The target is a polymerase nucleotidyl transferase domain-containing protein.

Target sequence: MTNKEEILFYLRQFKKEKKERYSILRVGVFGSVARDDMTAESDIDVVVELGKADLFYLIGIKQELEEALHRKVDIIRYRNNMNAFLKQRIDKEAVYV

Starting minibinder sequence: NKSSEAKILLSEAVSIFKKYFKSFGLNFADDDIIDYLKNPIENTSVDSSKVEELKKEVLKIVENSGNIKTIEELYKLMQKIKEKVHSAIVEYFQ

This is the structural model for those sequences.
């Protein structure tokens, strides 16, 4: 079973290895993983900032993370103009690597 | 006017993309789709054509694509649609 520390360790390695391929500026977790209340069935909420905004970068990141972590990943691109409720939640909760 | 027509074309392209994403279990914000459509492409399609013609061409691309079952197929479909609409959408945001 994957826990918060294992998820963060993998994300740190993923960022280091894939930064250029996916134009990653920041990557982190929020939601139940960040709050330490995830279950075996919880999705992993991942937030990314990209230097180049490309939907298929988001899809590629999602797919690679799901393969490695064996859990569904909900990927969100951080933007200054994103939904205010979601932005506040991410700003409050996110743990970046 | 050109700005109003481009806005309509954009809205329809976003709607099409959202429907395909939903069938793959993907849920992206409208801004992610808009940013994708605005990003530069290698070959600028020829166009300042009328929006009505572009909408028809997009629908024809969708109709001819058949069942899309893989992310690679989805990528190719979306690139074809982007190539048709890109210049009109970029012009709208100028």
């Amino acid at each position: 079973m994957t826990n918060k520390e294992e998820i963060l360790f993998y994300l740190r390695q993923f960022k280091k290895e894939k930064k250029e391929r996916y134009s990653i500026l920041r990557v982190g977790v929020f939601g139940s993983v960040a709050r330490d209340d995830m279950t075996a069935e919880s999705d992993i909420d991942v937030v990314v900032e990209l230097g180049k905004a490309d939907l298929f970068y988001l899809i590629g990141i999602k797919q690679e993370l799901e393969e490695a972590l064996h859990r569904k990943v909900d990927i969100i691109r951080y933007r200054n103009n994103m939904n205010a409720f979601l932005k506040q939640r991410i700003d409050k909760e996110a743990v970046y690597v | 006017n050109k700005s109003s027509e481009a806005k309509i074309l954009l809205s329809e392209a976003v709607s099409i993309f959202k429907k395909y994403f939903k069938s793959f279990g993907l849920n992206f914000a409208d801004d992610d789709i808009i940013d994708y459509l605005k990003n530069p492409i290698e070959n600028t399609s020829v166009d300042s054509s009328k929006v009505e013609e572009l909408k028809k061409e997009v629908l024809k691309i969708v109709e001819n694509s058949g069942n899309i079952k893989t992310i690679e197929e989805l990528y190719k479909l979306m690139q074809k649609i982007k190539e048709k609409v890109h210049s009109a959408i970029v012009e709208y945001f100028q």

All structures and binding outcomes here are computed predictions, not measurements.

Q: The binder's Asp35, in helix 2, forms a salt bridge with target Arg77. How would binding shift if the binder took on D35E?

A: It is predicted to weaken, so the start remains the running best. The mutant cannot be placed reliably on the target. Glutamate keeps the charge, which suggests that its extra length is the problem.

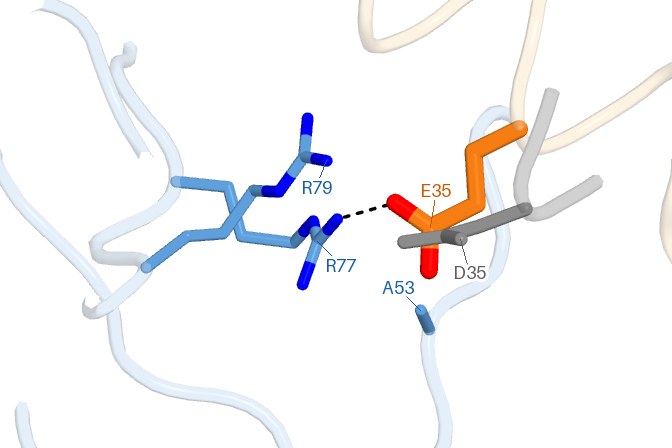
D35E near target Ala53, Arg77 and Arg79, with the old side chain gray, the new one orange and target residues blue. Dashes in these pictures mark polar contacts in a single prediction; only those that persist from model to model count as bonds in the text.

Q: Say we engineer Y36M into helix 2, replacing a ring that rests against target Leu55 and Phe56. Gain, loss, or no real change?

A: A large predicted loss, with no dependable bound structure. A slim, flexible methionine probably cannot cover this hydrophobic surface as a broad ring does.

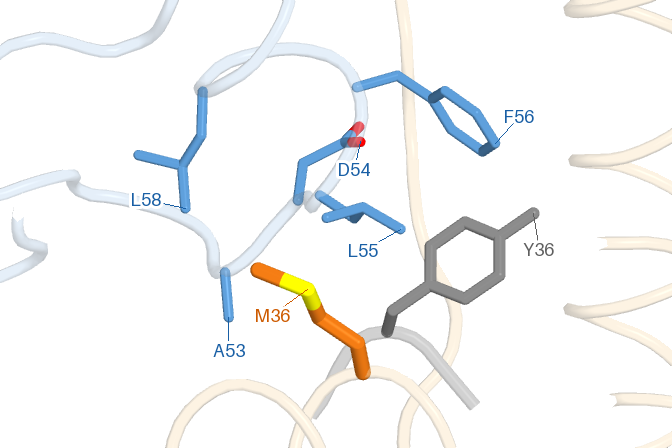
Y36M beside target Asp54, Leu55, Phe56 and Leu58.

Q: The binder's His86, in helix 4, has no consistent contact with the target. In which direction, if any, does H86F move binding?

A: Downward, in the prediction. No clear binding arrangement emerges, and the contacts do not explain why.

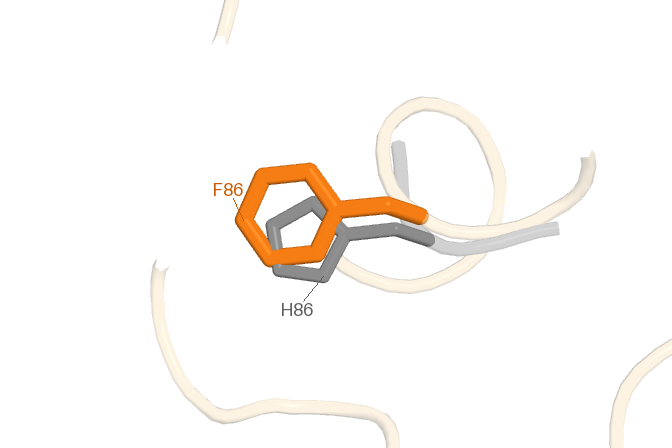
H86F, with no target residue near enough to draw.

Q: Asp31, in the binder's helix 2, lies against target Arg79 and pairs with its charge. How would D31Y change the interaction?

A: Predicted binding stays about the same, and the mutation is not kept. Tyrosine still touches Arg79, but both its predecessor's salt bridge and that of binder Asp32 to this arginine are gone. Packing by the ring may offset those losses.

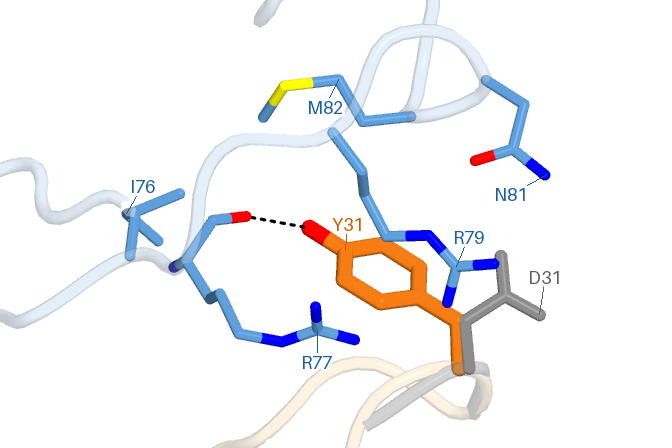
D31Y among target Arg77, Arg79, Asn81 and Met82.

Q: The binder's loop residue Asn39 hydrogen-bonds to the backbone of target Ala53. Could N39I weaken the interaction?

A: Yes, it is expected to. The mutant's placement is uncertain, but an isoleucine side chain cannot form that hydrogen bond, a likely source of the loss.

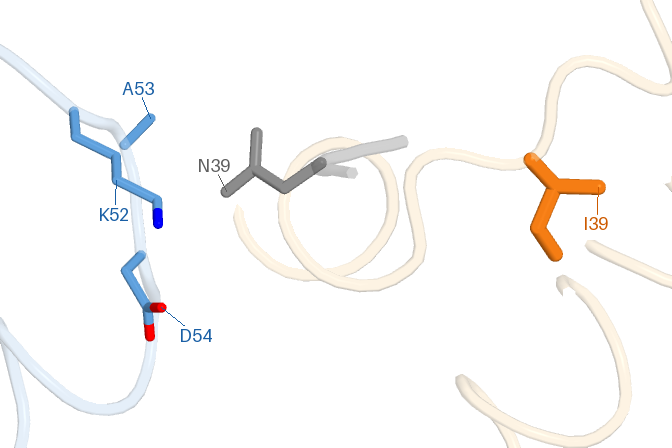
N39I laid onto the earlier design's pose, beside target Lys52, Ala53 and Asp54.

Q: Does N39E, replacing that same partner of target Ala53, push affinity up or down?

A: Up, by a large predicted margin, and this mutant becomes the running best. Glu39 keeps a hydrogen bond to the Ala53 backbone and also reaches target Lys52, whose positive charge plausibly suits it, although no salt bridge is modelled. Binder Phe21 gains contact with target Phe56, and binder Tyr36 with target Asp54, while binder Asp31 loses its salt bridge to target Arg79.

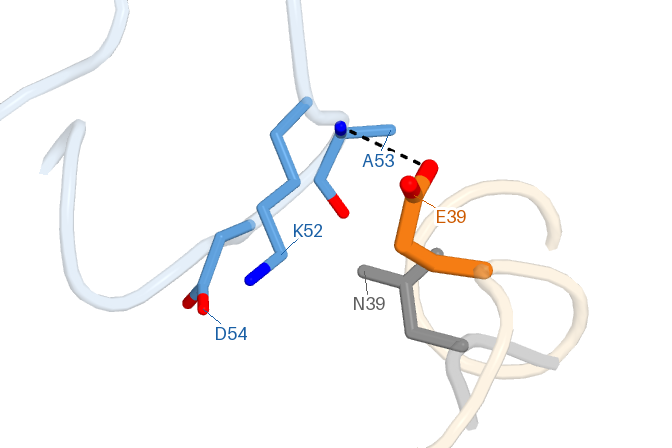
N39E beside target Lys52, Ala53 and Asp54.

Q: With the binder's Glu39 now engaging target Lys52 and Ala53, how would binding shift with E39Q?

A: It is predicted to weaken greatly. Glutamine sits against Ala53 but loses the hydrogen bond and the Lys52 contact. The two side chains are nearly the same size, so the carboxylate appears to matter.

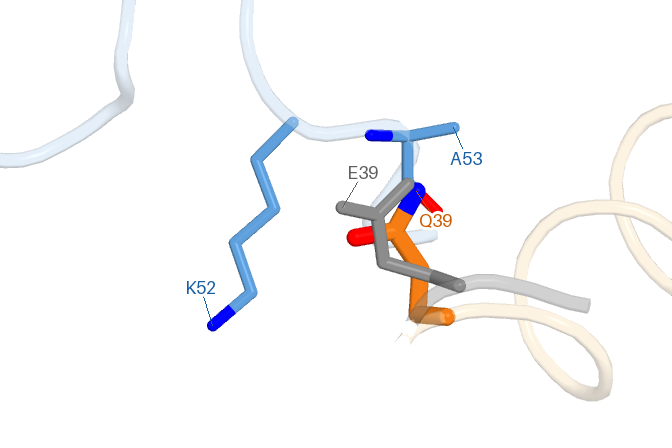
E39Q next to target Lys52 and Ala53.

Q: Say we introduce F28W, in a binder loop where phenylalanine touches target Leu55, Leu58 and Ile59. Gain, loss, or no real change?

A: A large computed loss. Tryptophan retains both leucines but loses Ile59, perhaps because its bulkier ring cannot settle among all three.

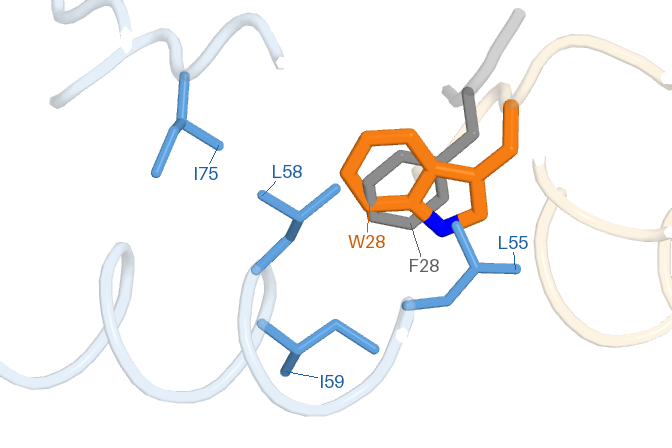
F28W with target Leu55, Leu58, Ile59 and Ile75.

Q: In the running best, Asp31 leans on target Asn81. Which way does binding go for the D31S mutant?

A: Steeply downward, according to the model, even though serine hydrogen-bonds to target Arg79 and binder Glu39 adds packing against target Ala53. Tyrosine is tolerated here in the starting design, so lost charge alone is a doubtful explanation. Serine may simply be too small.

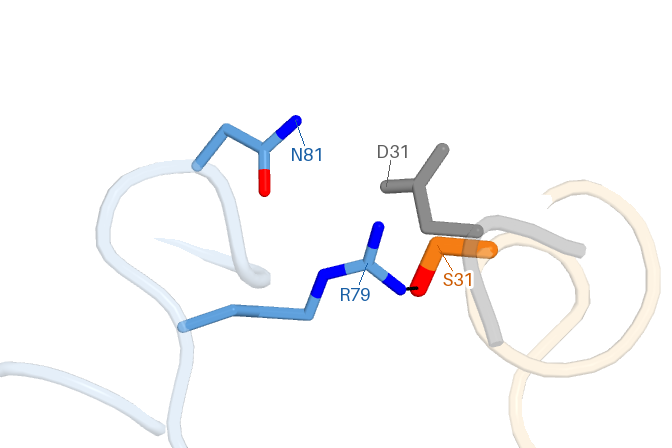
D31S near target Arg79 and Asn81.

Q: How would E39D, shortening the binder side chain that meets target Lys52 and Ala53, change the interaction?

A: It is expected to weaken it greatly. Aspartate only grazes both residues, and the return of binder Asp31's salt bridge to target Arg79 does not compensate. Together, the mutants at position 39 suggest a need for both negative charge and glutamate's reach.

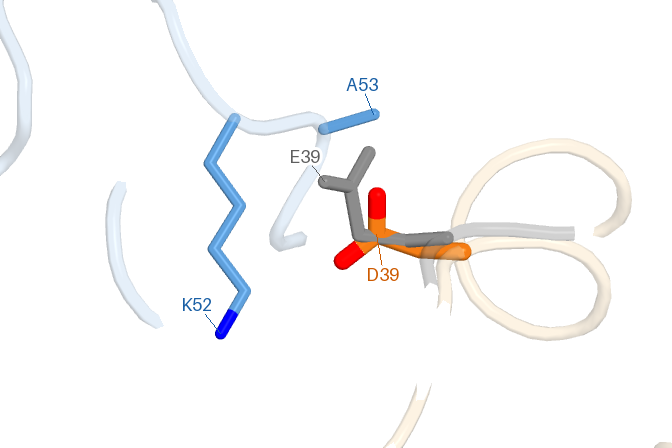
E39D next to target Lys52 and Ala53.

Q: The binder's Asp32, in helix 2, forms salt bridges with target Arg77 and Arg79. Could D32Y weaken binding?

A: Yes, the predicted drop is large. Tyrosine contacts target Leu55, Leu58 and Arg79, while binder Asp31 regains its bridge to Arg79 and binder Glu39 settles against target Ala53. These additions apparently cannot replace one carboxylate serving two arginines.

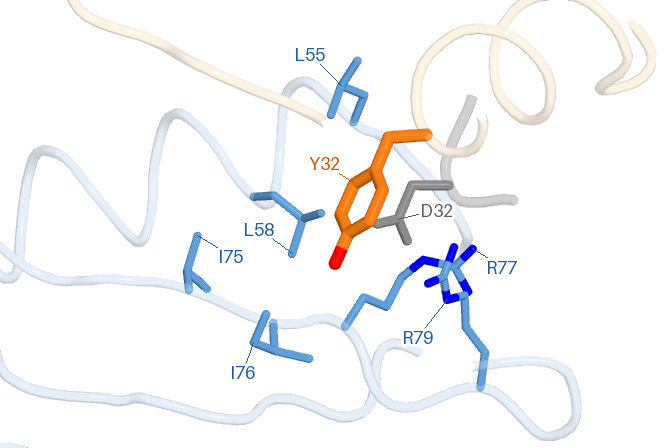
D32Y among target Leu55, Leu58, Arg77 and Arg79.

Q: With Glu39 in place, the binder's Asp35 both rests on target Arg77 and pairs with its charge. Does D35E push affinity up or down in this setting?

A: Far down, in the prediction. Glu35 keeps the salt bridge, but binder Asp32 loses its own to Arg77, and binder Tyr36 and Glu39 lose contact with target Asp54 and Lys52, respectively. Accommodating the longer side chain probably displaces its neighbors.

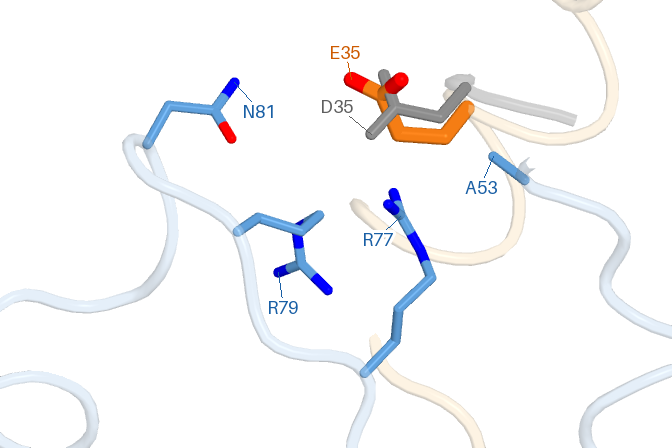
D35E with target Ala53, Arg77, Arg79 and Asn81.

Q: Tyr75, in the binder's helix 4, sits against target Phe56. How would binding shift with Y75W?

A: It is predicted to weaken sharply. The larger ring may crowd this spot, though without a trustworthy bound structure that remains a guess.

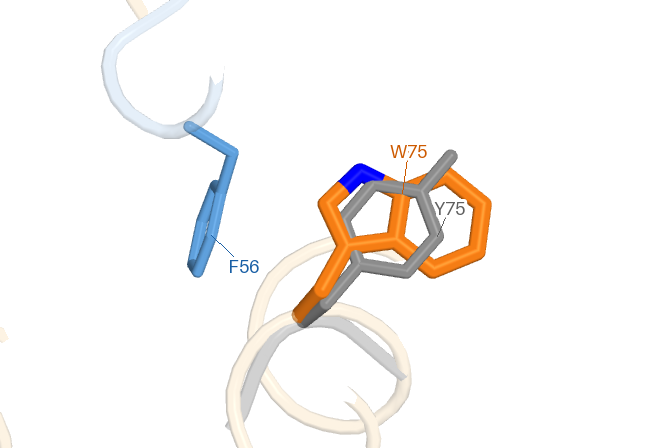
Y75W beside target Phe56.

Q: Say we make L74S in the same helix, replacing a leucine that also touches target Phe56. Gain, loss, or no real change?

A: A large predicted loss. Serine hardly reaches Phe56, and the interface rearranges: binder Tyr20 meets that ring, binder Phe21 and Phe24 take over from Phe28 on target Ile59, and binder Asp32 and Asp35 lose their bridges to target Arg77. Leucine's hydrophobic bulk likely helps hold the whole binder in position.

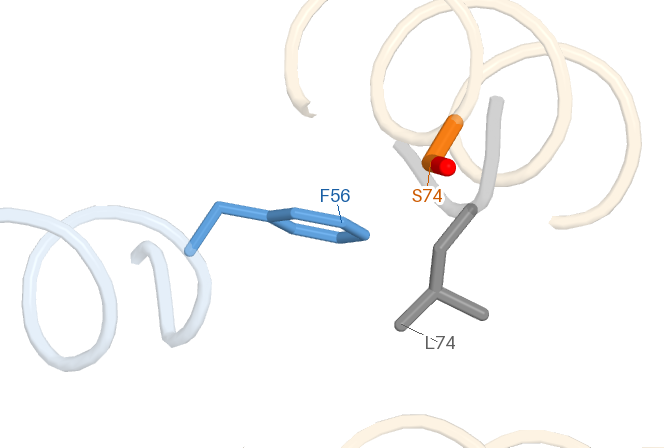
L74S beside target Phe56.

Q: Met78 is another residue of the binder's helix 4 in contact with target Phe56. In which direction does M78F move binding?

A: Upward: predicted binding improves, and M78F joins N39E in the running best. Phe78 keeps the Phe56 contact, while binder Phe21 gives it up. A rigid ring may fit against the target's ring better than flexible methionine does.

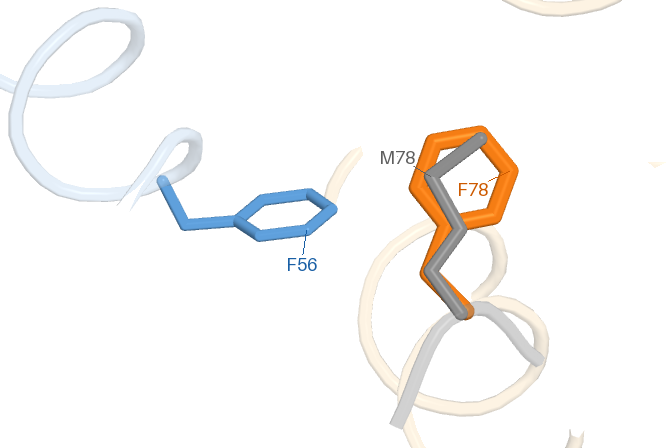
M78F beside target Phe56.

Q: The binder's Val46 lies in a loop with no lasting target contact. How would V46K change the interaction?

A: Little change is predicted, and the mutation is not carried forward. Lysine finds no steady partner either, which probably explains why the added charge matters so little.

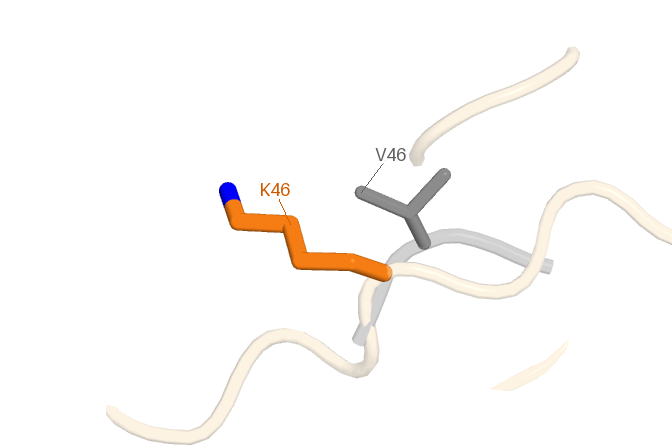
V46K, with no target residue near enough to draw.

Q: Phe21, in the binder's helix 1, touches target Leu55. Could F21L weaken the interaction?

A: Unlikely; it is predicted to strengthen it, and this mutant becomes the running best. Leucine keeps the Leu55 contact, which binder Phe78 gains and binder Ile33 loses. Binder Asp31 recovers its bridge to target Arg79, and binder Asp32 now touches target Leu58. The smaller side chain may leave room for Phe78 and its neighbors to settle.

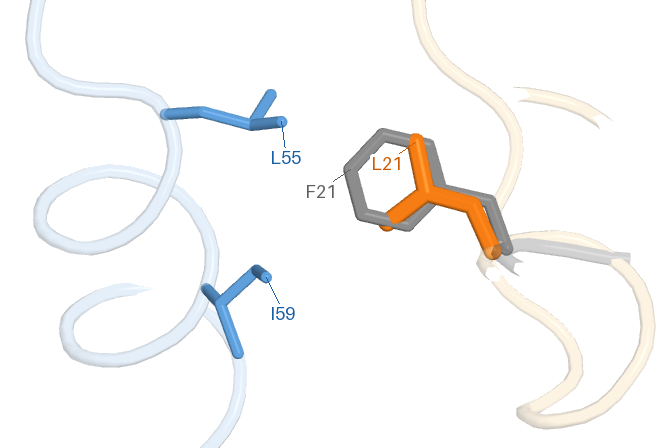
F21L near target Leu55 and Ile59.

The best design overall carries F21L, N39E and M78F. It has a confidently modelled interface and is predicted to bind far better than the start.

Final sequence: NKSSEAKILLSEAVSIFKKYLKSFGLNFADDDIIDYLKEPIENTSVDSSKVEELKKEVLKIVENSGNIKTIEELYKLFQKIKEKVHSAIVEYFQ

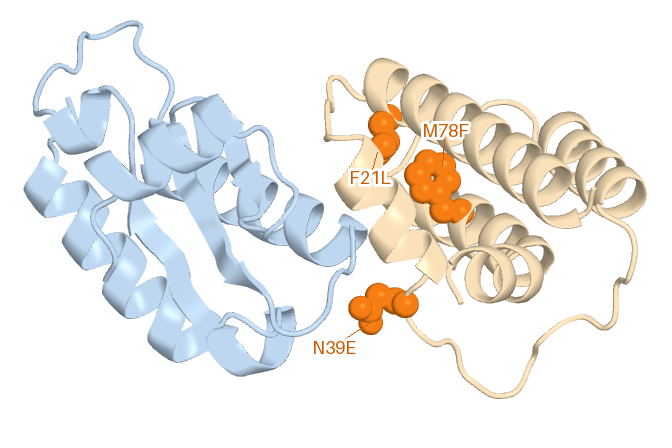
The final complex, with the target pale blue, the binder pale orange and the side chains changed by F21L, N39E and M78F as orange spheres.

The predictions favor a binder that covers the target's hydrophobic patch of Leu55, Phe56, Leu58 and Ile59 with closely fitted side chains. On the binder, that means leucine at 21 and 74, phenylalanine at 28 and 78, and tyrosine at 36 and 75, alongside the untested contacts Leu26 and Ile71. They also favor acids of the proper length beside that patch: short aspartates at binder positions 32 and 35 for target Arg77 and Arg79, support from binder Asp31, and a longer glutamate at 39 to reach target Lys52 and the Ala53 backbone.

On the binder, the predictions argue against tryptophan at 28 or 75, methionine at 36, serine at 31 or 74, tyrosine at 32, and phenylalanine at the noncontacting position 86. They likewise disfavor lengthening Asp35 and shortening or neutralizing Glu39, so even a conservative swap can be costly against this target.